Point mutations in a minibinder against a bacterial chorismate mutase domain-containing protein

Target protein, possibly a single domain of it: MTLVDIKEQLELVDQQIIKLLEERMHICAGQNLDADEEIEMLSLWLEEAAEKGLDDAKMEKIAKFVIAMCRGTSE

Starting minibinder, 80 residues: SHSTLEAKKRVLRVLLEYEGLLIENIPEWKRKLVAAKAAGESRETVQAVQNKLTQFQIKFPQAKRMIARARRKIAAFEAQ

Here is the predicted structure of the unmutated complex.
């Protein structure tokens, strides 16, 4: 596998990640989750990440950004 | 897949924060329910408050089970 092939595969994966984030935003649209609901979701993220052997500190940061992004600014 | 002890402890920490929020919210929402009924708020409003209280009451024992499971995973890892 060449470096060009790896970059192309990563670009496809990144596009899917962005699409899933957009879908998550649509699900959250008009809804404000409470702090308890957000912490519950964070725990589920971390359990899955630990099971898959992903970096737990980085995954906590990622999950918090994703959850905060979907919290919206329905101000 | 293998999970480090630190990852297991991080799960437990977040679950303890979750439990703490549930412990605080149950008496708060009990008070909100009493107040909504005393103020004569609509059936829809009272039902929404009741529904939220019920959610916390269901989640609390679930959180305790999740914490117990997380503690067992840590204990098992430390026993290796």
């Amino acid at each position: 596998m060449t470096l060009v092939d790896i970059k192309e595969q990563l670009e496809l994966v990144d596009q899917q990640i962005i699409k899933l984030l957009e879908e998550r935003m649509h699900i959250c649209a008009g809804q404000n989750l409470d702090a308890d609901e957000e912490i519950e979701m964070l725990s589920l993220w971390l359990e899955e990440a630990a099971e898959k052997g992903l970096d737990d500190a980085k995954m906590e940061k990622i999950a918090k950004f994703v959850i905060a992004m979907c919290r919206g600014t329905s101000e | 897949s293998h999970s480090t002890l630190e990852a297991k402890k991080r799960v437990l920490r977040v679950l303890l924060e979750y439990e703490g929020l549930l412990i605080e919210n149950i008496p708060e929402w009990k008070r909100k329910l009493v107040a909504a009924k005393a103020a004569g708020e609509s059936r829809e409003t009272v039902q929404a408050v009741q529904n939220k209280l019920t959610q916390f009451q269901i989640k609390f024992p679930q959180a305790k089970r999740m914490i117990a499971r997380a503690r067992r995973k840590i204990a098992a890892f430390e026993a290796q």

The site was a mostly helical, strongly acidic stretch of the target from Asp34 to Glu60, with a hydrophobic patch formed by Ile39, Leu42 and Leu46. The binder's first helix lay across this patch, and its Arg10 and Arg13 formed salt bridges at the end bearing target Asp56 and Glu60. Its second helix faced target Asp34, Asp36, Glu37 and Glu47. All structures and binding changes were computed, and none was measured in the laboratory. Each candidate carried one mutation in the binder and was compared with the working design, the best sequence up to that point.

(1) Mutating lysine 59 to leucine, in the second helix, was predicted to destabilize the complex. Lys59 had formed salt bridges with target Asp36 and Glu37, which an uncharged side chain cannot do. The candidate could not be placed reliably on the target, so its contacts were unknown, and it was dropped.

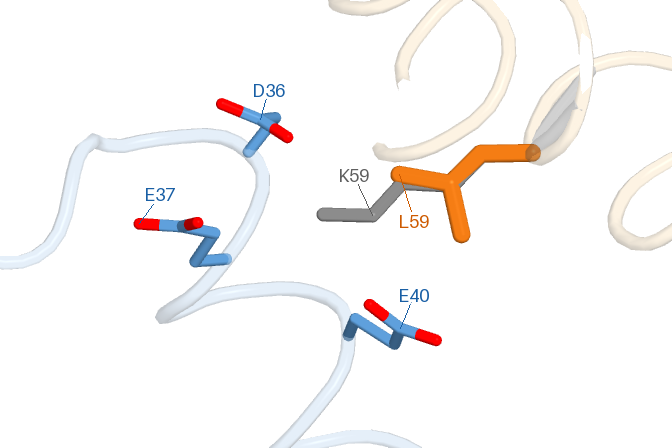
Lysine 59 (gray) to leucine (orange), laid onto the earlier design's pose, with target Asp36, Glu37 and Glu40 in blue. The close-ups each come from a single predicted structure, whose polar contacts are dashed; the text goes by what most predictions agree on, which may be fewer bonds.

(2) Lysine 59 to arginine was also predicted to destabilize the complex and was set aside. Arginine kept the positive charge that had paired with target Asp36 and Glu37, yet no dependable binding geometry emerged. Charge alone therefore seemed insufficient, perhaps because the broad guanidinium group fitted less well than lysine's compact amine.

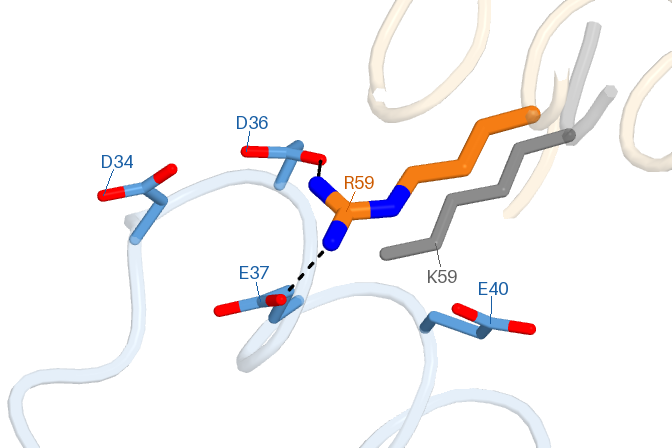
Lysine 59 to arginine, with target Asp34, Asp36, Glu37 and Glu40.

(3) Phenylalanine 56 to leucine, in the second helix, was predicted to stabilize the complex greatly, and this candidate became the working design. The ring had rested against target Asp36, whereas leucine only grazed it. Nearby, binder Gln55 gained a hydrogen bond to target Glu37, and binder Lys59 gave up its salt bridges with target Asp36 and Glu37 to lie against Glu40. Removing a bulky ring from beside a carboxylate may have let the surrounding polar side chains settle more favorably.

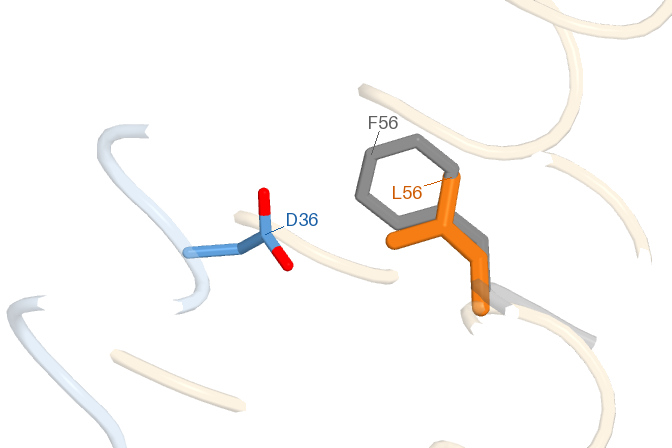
Phenylalanine 56 to leucine, with target Asp36.

(4) A large destabilization was predicted for tyrosine 18 to isoleucine, in the first helix. Tyr18 had lain against target Asp36, Ile39 and Glu40 and hydrogen-bonded to Glu40. The shorter, branched isoleucine offers neither a flat ring nor a hydroxyl, which plausibly explained why the candidate had no well-defined position on the target. Tyrosine was retained.

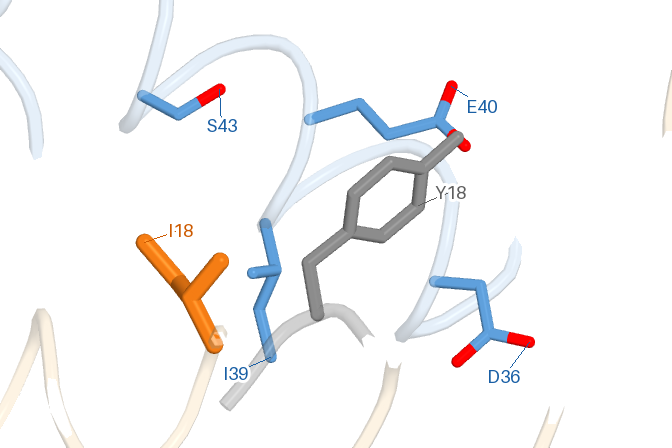
Tyrosine 18 to isoleucine, with target Asp36, Ile39, Glu40 and Ser43.

(5) Changing glutamate 6 to arginine, near the start of the first helix, was predicted to stabilize the complex, and the mutation was carried forward. The glutamate had been in marginal contact with target Asp56, a residue of like charge. Arginine lay against Asp56 and formed a salt bridge with it, probably turning a repulsion into an attraction.

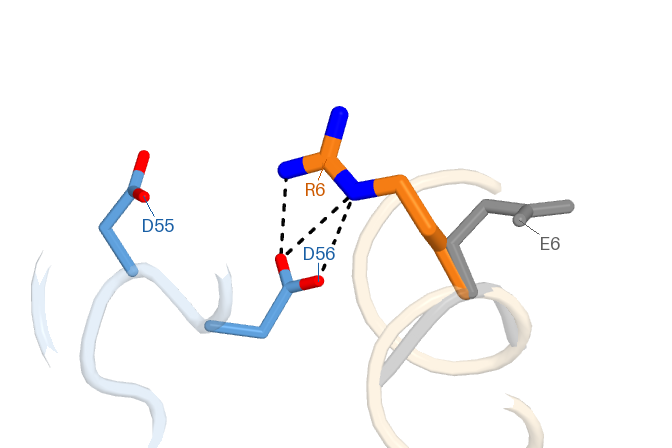
Glutamate 6 to arginine, with target Asp55 and Asp56.

(6) Valine 14 to proline was predicted to destabilize the complex severely and was discarded. From the middle of the first helix, valine had covered target Ile39, Leu42, Ser43 and Leu46. With proline, no trustworthy arrangement of the chains was obtained. Proline lacks the backbone amide hydrogen that a helix needs, so it likely distorted the segment crossing the hydrophobic patch.

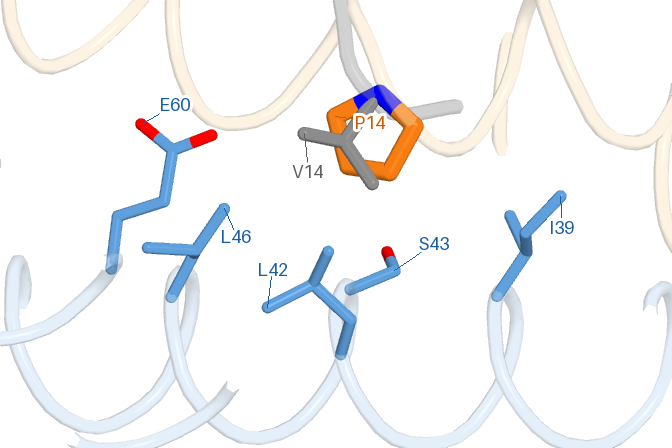
Valine 14 to proline, with target Ile39, Leu42, Ser43, Leu46 and Glu60.

(7) Leucine 56 to methionine left predicted stability about the same, and leucine stayed. In the working design Leu56 now rested against target Asp36. Methionine only brushed that residue, while binder Leu21 and Leu22 came into contact with it. Together with candidate 3, this suggested that either nonaromatic side chain suited the position better than phenylalanine.

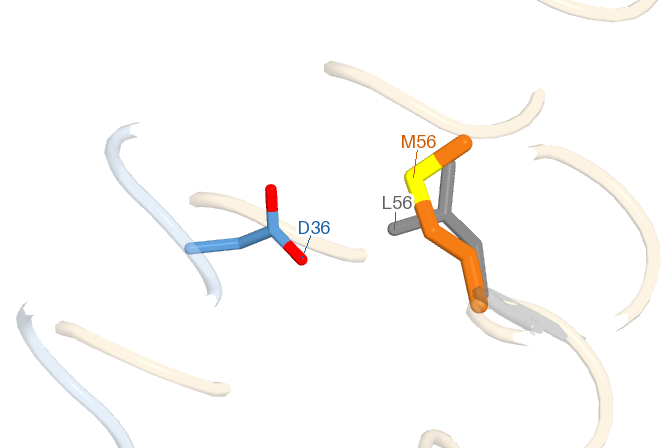
Leucine 56 to methionine, with target Asp36.

(8) Mutating lysine 59 to phenylalanine was predicted to destabilize the complex strongly. By this stage Lys59 lay against target Glu40 and formed a salt bridge with it, which an aromatic ring could not replace. As with leucine and arginine, the binder's placement became uncertain, suggesting that both the charge and the shape of lysine mattered. Lysine was kept.

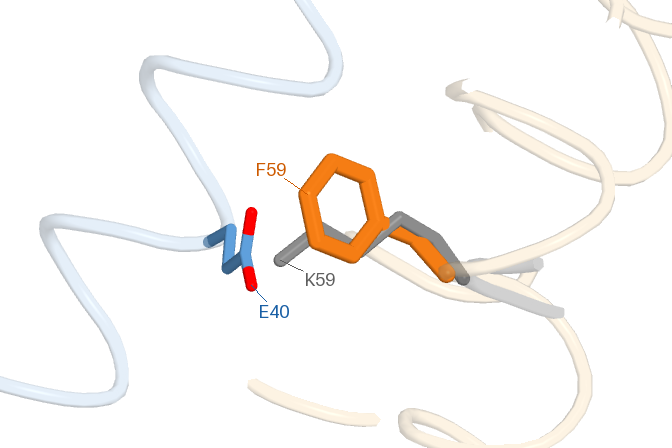
Lysine 59 to phenylalanine, laid onto the earlier design's pose, with target Glu40.

(9) For lysine 52 to histidine, in the second helix, the prediction was a large destabilization, and the candidate was rejected. Lysine had formed salt bridges with target Asp34 and Asp36, whereas the shorter, mostly neutral histidine only hydrogen-bonded to Asp34. Binder Arg6, Leu56 and Lys59 also lost packing contacts. New salt bridges from Lys59 to target Asp36 and Glu37 apparently did not compensate for the missing charge.

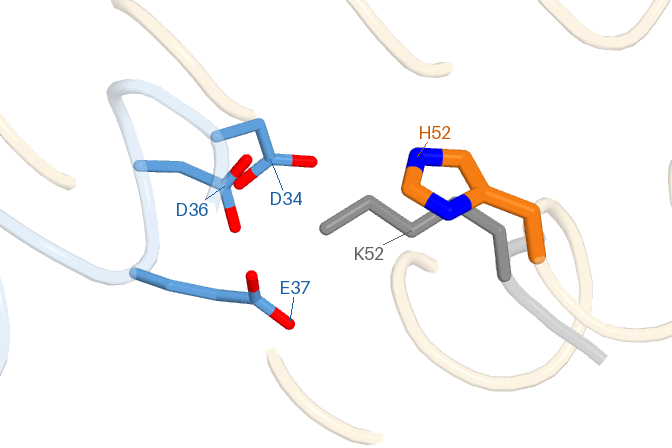
Lysine 52 to histidine, with target Asp34, Asp36 and Glu37.

(10) Alanine 7 to arginine, in the first helix, was predicted to destabilize the complex markedly and was not kept. Alanine had sat against target Ala50 and Asp56, and arginine preserved those contacts while also reaching Gly53. The contacts alone did not explain the loss, although a long side chain may have been crowded where a methyl group had fitted.

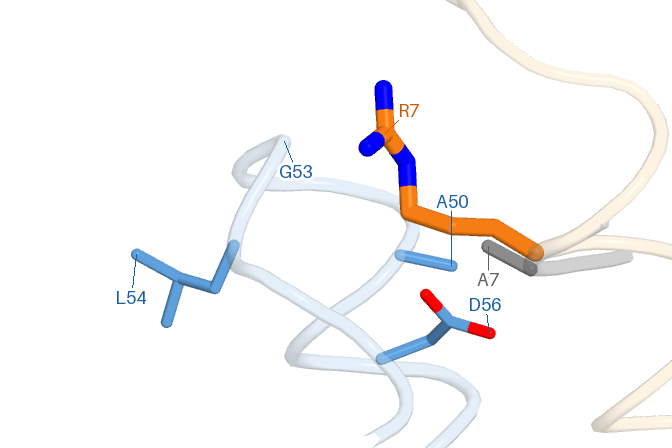
Alanine 7 to arginine, with target Ala50, Gly53, Leu54 and Asp56.

(11) Little change in stability was predicted for glutamate 17 to arginine, in the first helix, so the working design stood. Glutamate had contacted target Ile39, while arginine came close to the similarly charged target Lys64. Elsewhere, binder Val11 reached target Glu47 and binder Lys73 paired with target Glu51, but binder Leu56 drew away from target Asp36. These gains and losses may have cancelled.

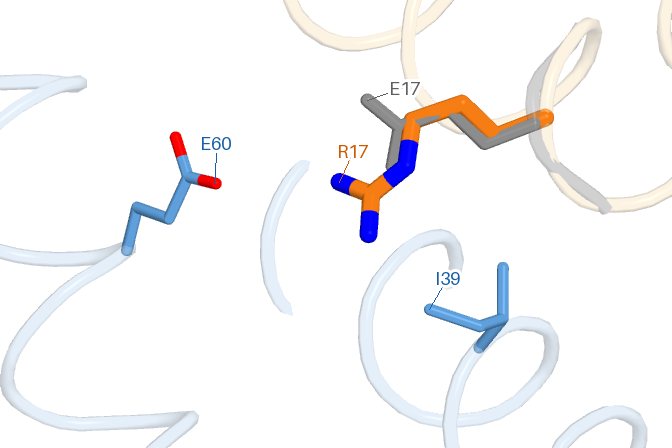
Glutamate 17 to arginine, with target Ile39 and Glu60.

(12) Leucine 15 to phenylalanine, in the first helix, was predicted to destabilize the complex sharply. Leucine had fitted against target Ser43, and with phenylalanine no convincing bound structure was found. The larger, rigid ring may have been too bulky for that space. Leucine remained.

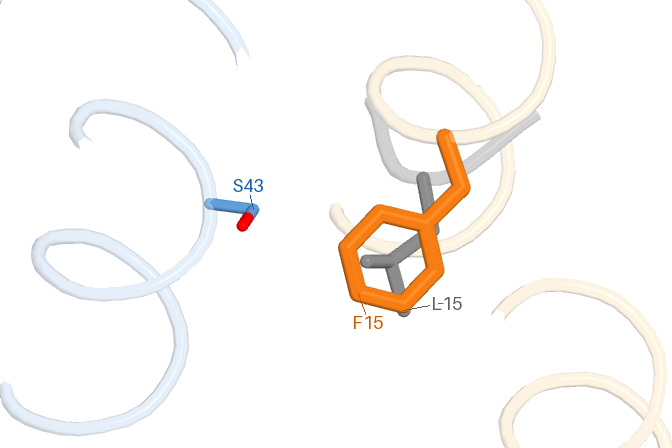
Leucine 15 to phenylalanine, with target Ser43.

(13) A large stabilization was predicted for methionine 66 to arginine, in the second helix, and the mutation joined Arg6 and Leu56 in the working design. Methionine had only skimmed target Ser43 and Leu44. Arginine hydrogen-bonded to Ser43, lay along Leu44 and formed a salt bridge with target Glu47, which binder Lys73 released. Binder Val11 and Leu21 also gained contact with target Glu47 and Asp36, respectively. A long aliphatic stem with a charged tip appeared well matched to this mixed surface.

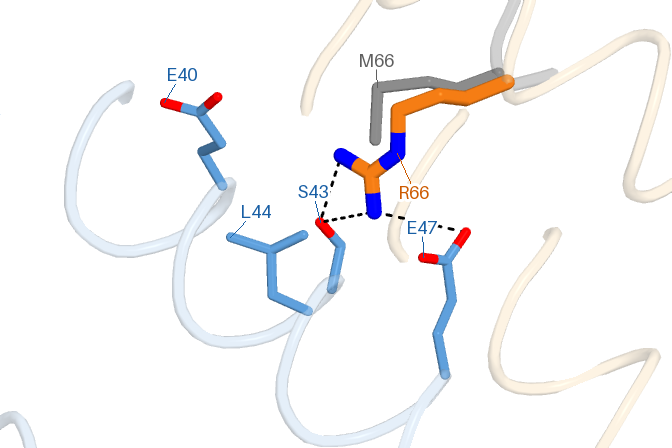
Methionine 66 to arginine, with target Glu40, Ser43, Leu44 and Glu47.

(14) Lysine 73 to phenylalanine, late in the second helix, was predicted to be roughly neutral and was not adopted. Lysine had only just reached target Glu51, and phenylalanine made no consistent contact, so the position seemed peripheral. Added contacts from binder Ala7 to target Ala50 and from binder Arg66 to the backbone of target Ser43 brought no evident benefit.

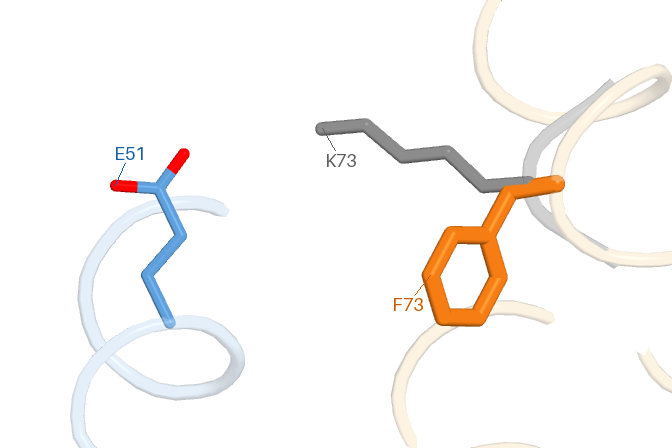
Lysine 73 to phenylalanine, with target Glu51.

(15) Predicted stability hardly moved on changing asparagine 25 to lysine, in the first helix, and asparagine was kept. A glancing contact with target Asp36 became close packing and a salt bridge. The new pairing may have added little because binder Lys52 already served this acidic region.

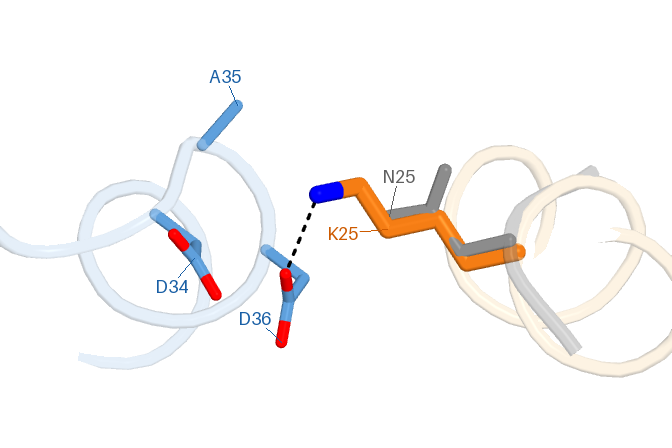
Asparagine 25 to lysine, with target Asp34, Ala35 and Asp36.

(16) Alanine 7 to lysine was predicted to destabilize the complex and was dropped. Alanine had contacted target Asp56, and lysine extended to Ala50, Gly53 and Leu54 as well. As with arginine in candidate 10, broader contact accompanied a poorer result, suggesting that a small residue let the helix sit better here.

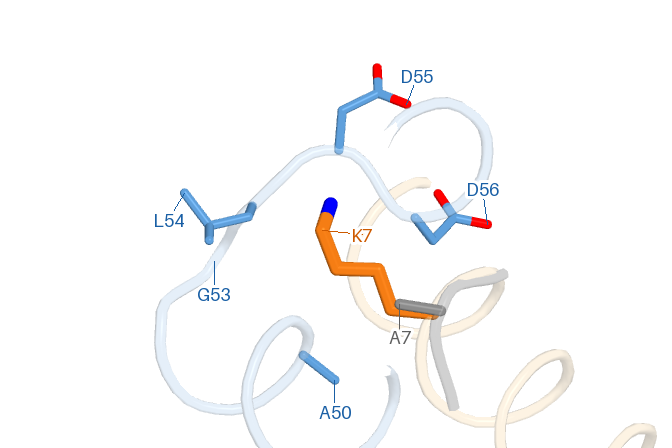
Alanine 7 to lysine, with target Ala50, Gly53, Leu54, Asp55 and Asp56.

(17) Valine 11 to isoleucine, in the first helix, had no appreciable effect on predicted stability. Both side chains rested on target Leu46 and Glu47, so the extra carbon seemed to be accommodated without reaching anything new. Valine stayed in place.

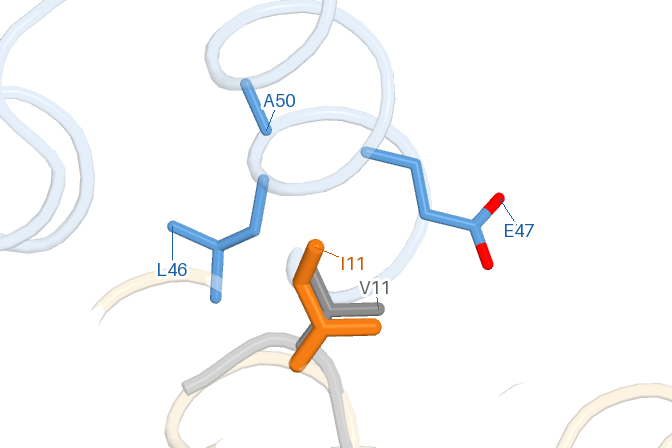
Valine 11 to isoleucine, with target Leu46, Glu47 and Ala50.

(18) With leucine 22 mutated to histidine, in the first helix, the complex was predicted to be about as stable as before, and the mutation was not carried forward. Each residue made only slight contact with target Asp36, consistent with a tolerant position at the rim. Binder Gln55 gained a hydrogen bond to target Glu37, while binder Val14 lost contact with target Ile39.

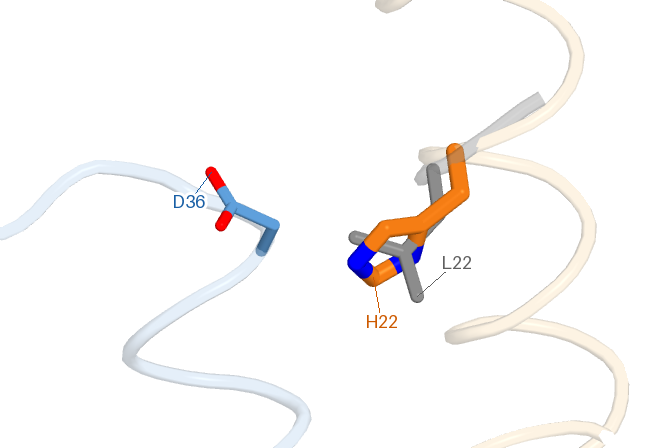
Leucine 22 to histidine, with target Asp36.

(19) Valine 14 to tryptophan was predicted to leave stability essentially unchanged, and valine was retained. Tryptophan kept the contacts with target Ile39, Leu42 and Leu46, lost Ser43, and reached Glu60 and Lys64, hydrogen-bonding to Glu60. Binder Tyr18 lost contact with target Ile39, possibly offsetting the gain. This tolerance of bulk supported the inference that proline had acted through the backbone.

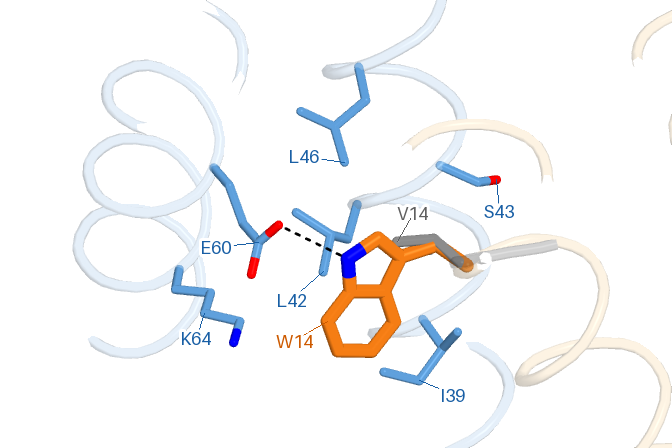
Valine 14 to tryptophan, with target Ile39, Leu42, Ser43, Leu46, Glu60 and Lys64.

The best design overall was candidate 13, which combined glutamate 6 to arginine, phenylalanine 56 to leucine and methionine 66 to arginine. Its interface was modelled with confidence, and its complex was predicted to be far more stable than that of the starting design.

Final sequence: SHSTLRAKKRVLRVLLEYEGLLIENIPEWKRKLVAAKAAGESRETVQAVQNKLTQLQIKFPQAKRRIARARRKIAAFEAQ

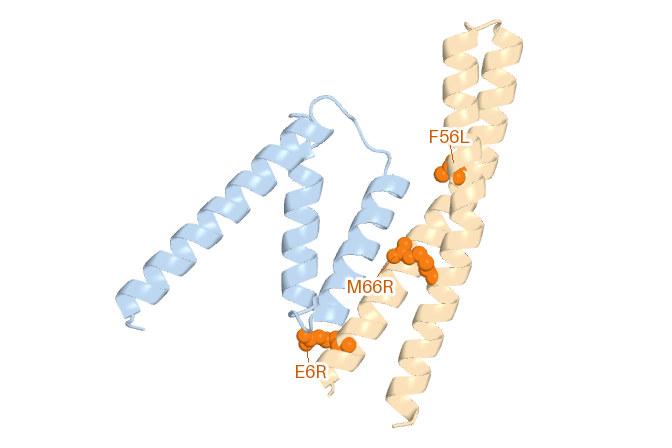
The final complex, with the target in pale blue, the binder in pale orange and the side chains that differ from the start as orange spheres.

Taken together, the predictions favored a binder with a hydrophobic center flanked by well-placed positive charges. On the first helix, Val11, Val14, Leu15, Tyr18 and Leu21 covered the target from Ala35 to Glu47. Binder position 11 accepted isoleucine and position 14 tryptophan, whereas position 18 favored tyrosine, with its hydrogen bond to target Glu40. Binder Arg6, Arg10 and Arg13 met the acidic end formed by target Asp55, Asp56 and Glu60. On the second helix, the predictions favored lysine at 52 for target Asp34, Asp36 and Glu37, lysine at 59 for target Glu40, arginine at 66 for target Ser43, Leu44 and Glu47, and leucine or methionine at 56.

In the binder, the predictions disfavored long basic residues at 7, proline at 14, phenylalanine at 15 or 56, isoleucine at 18, histidine at 52 and every replacement tried at 59. Added positive charge made little difference at 17 or 25, so even on this acidic surface its predicted benefit depended on placement, as at 6 and 66, where arginine reached a target carboxylate and lay against the surface.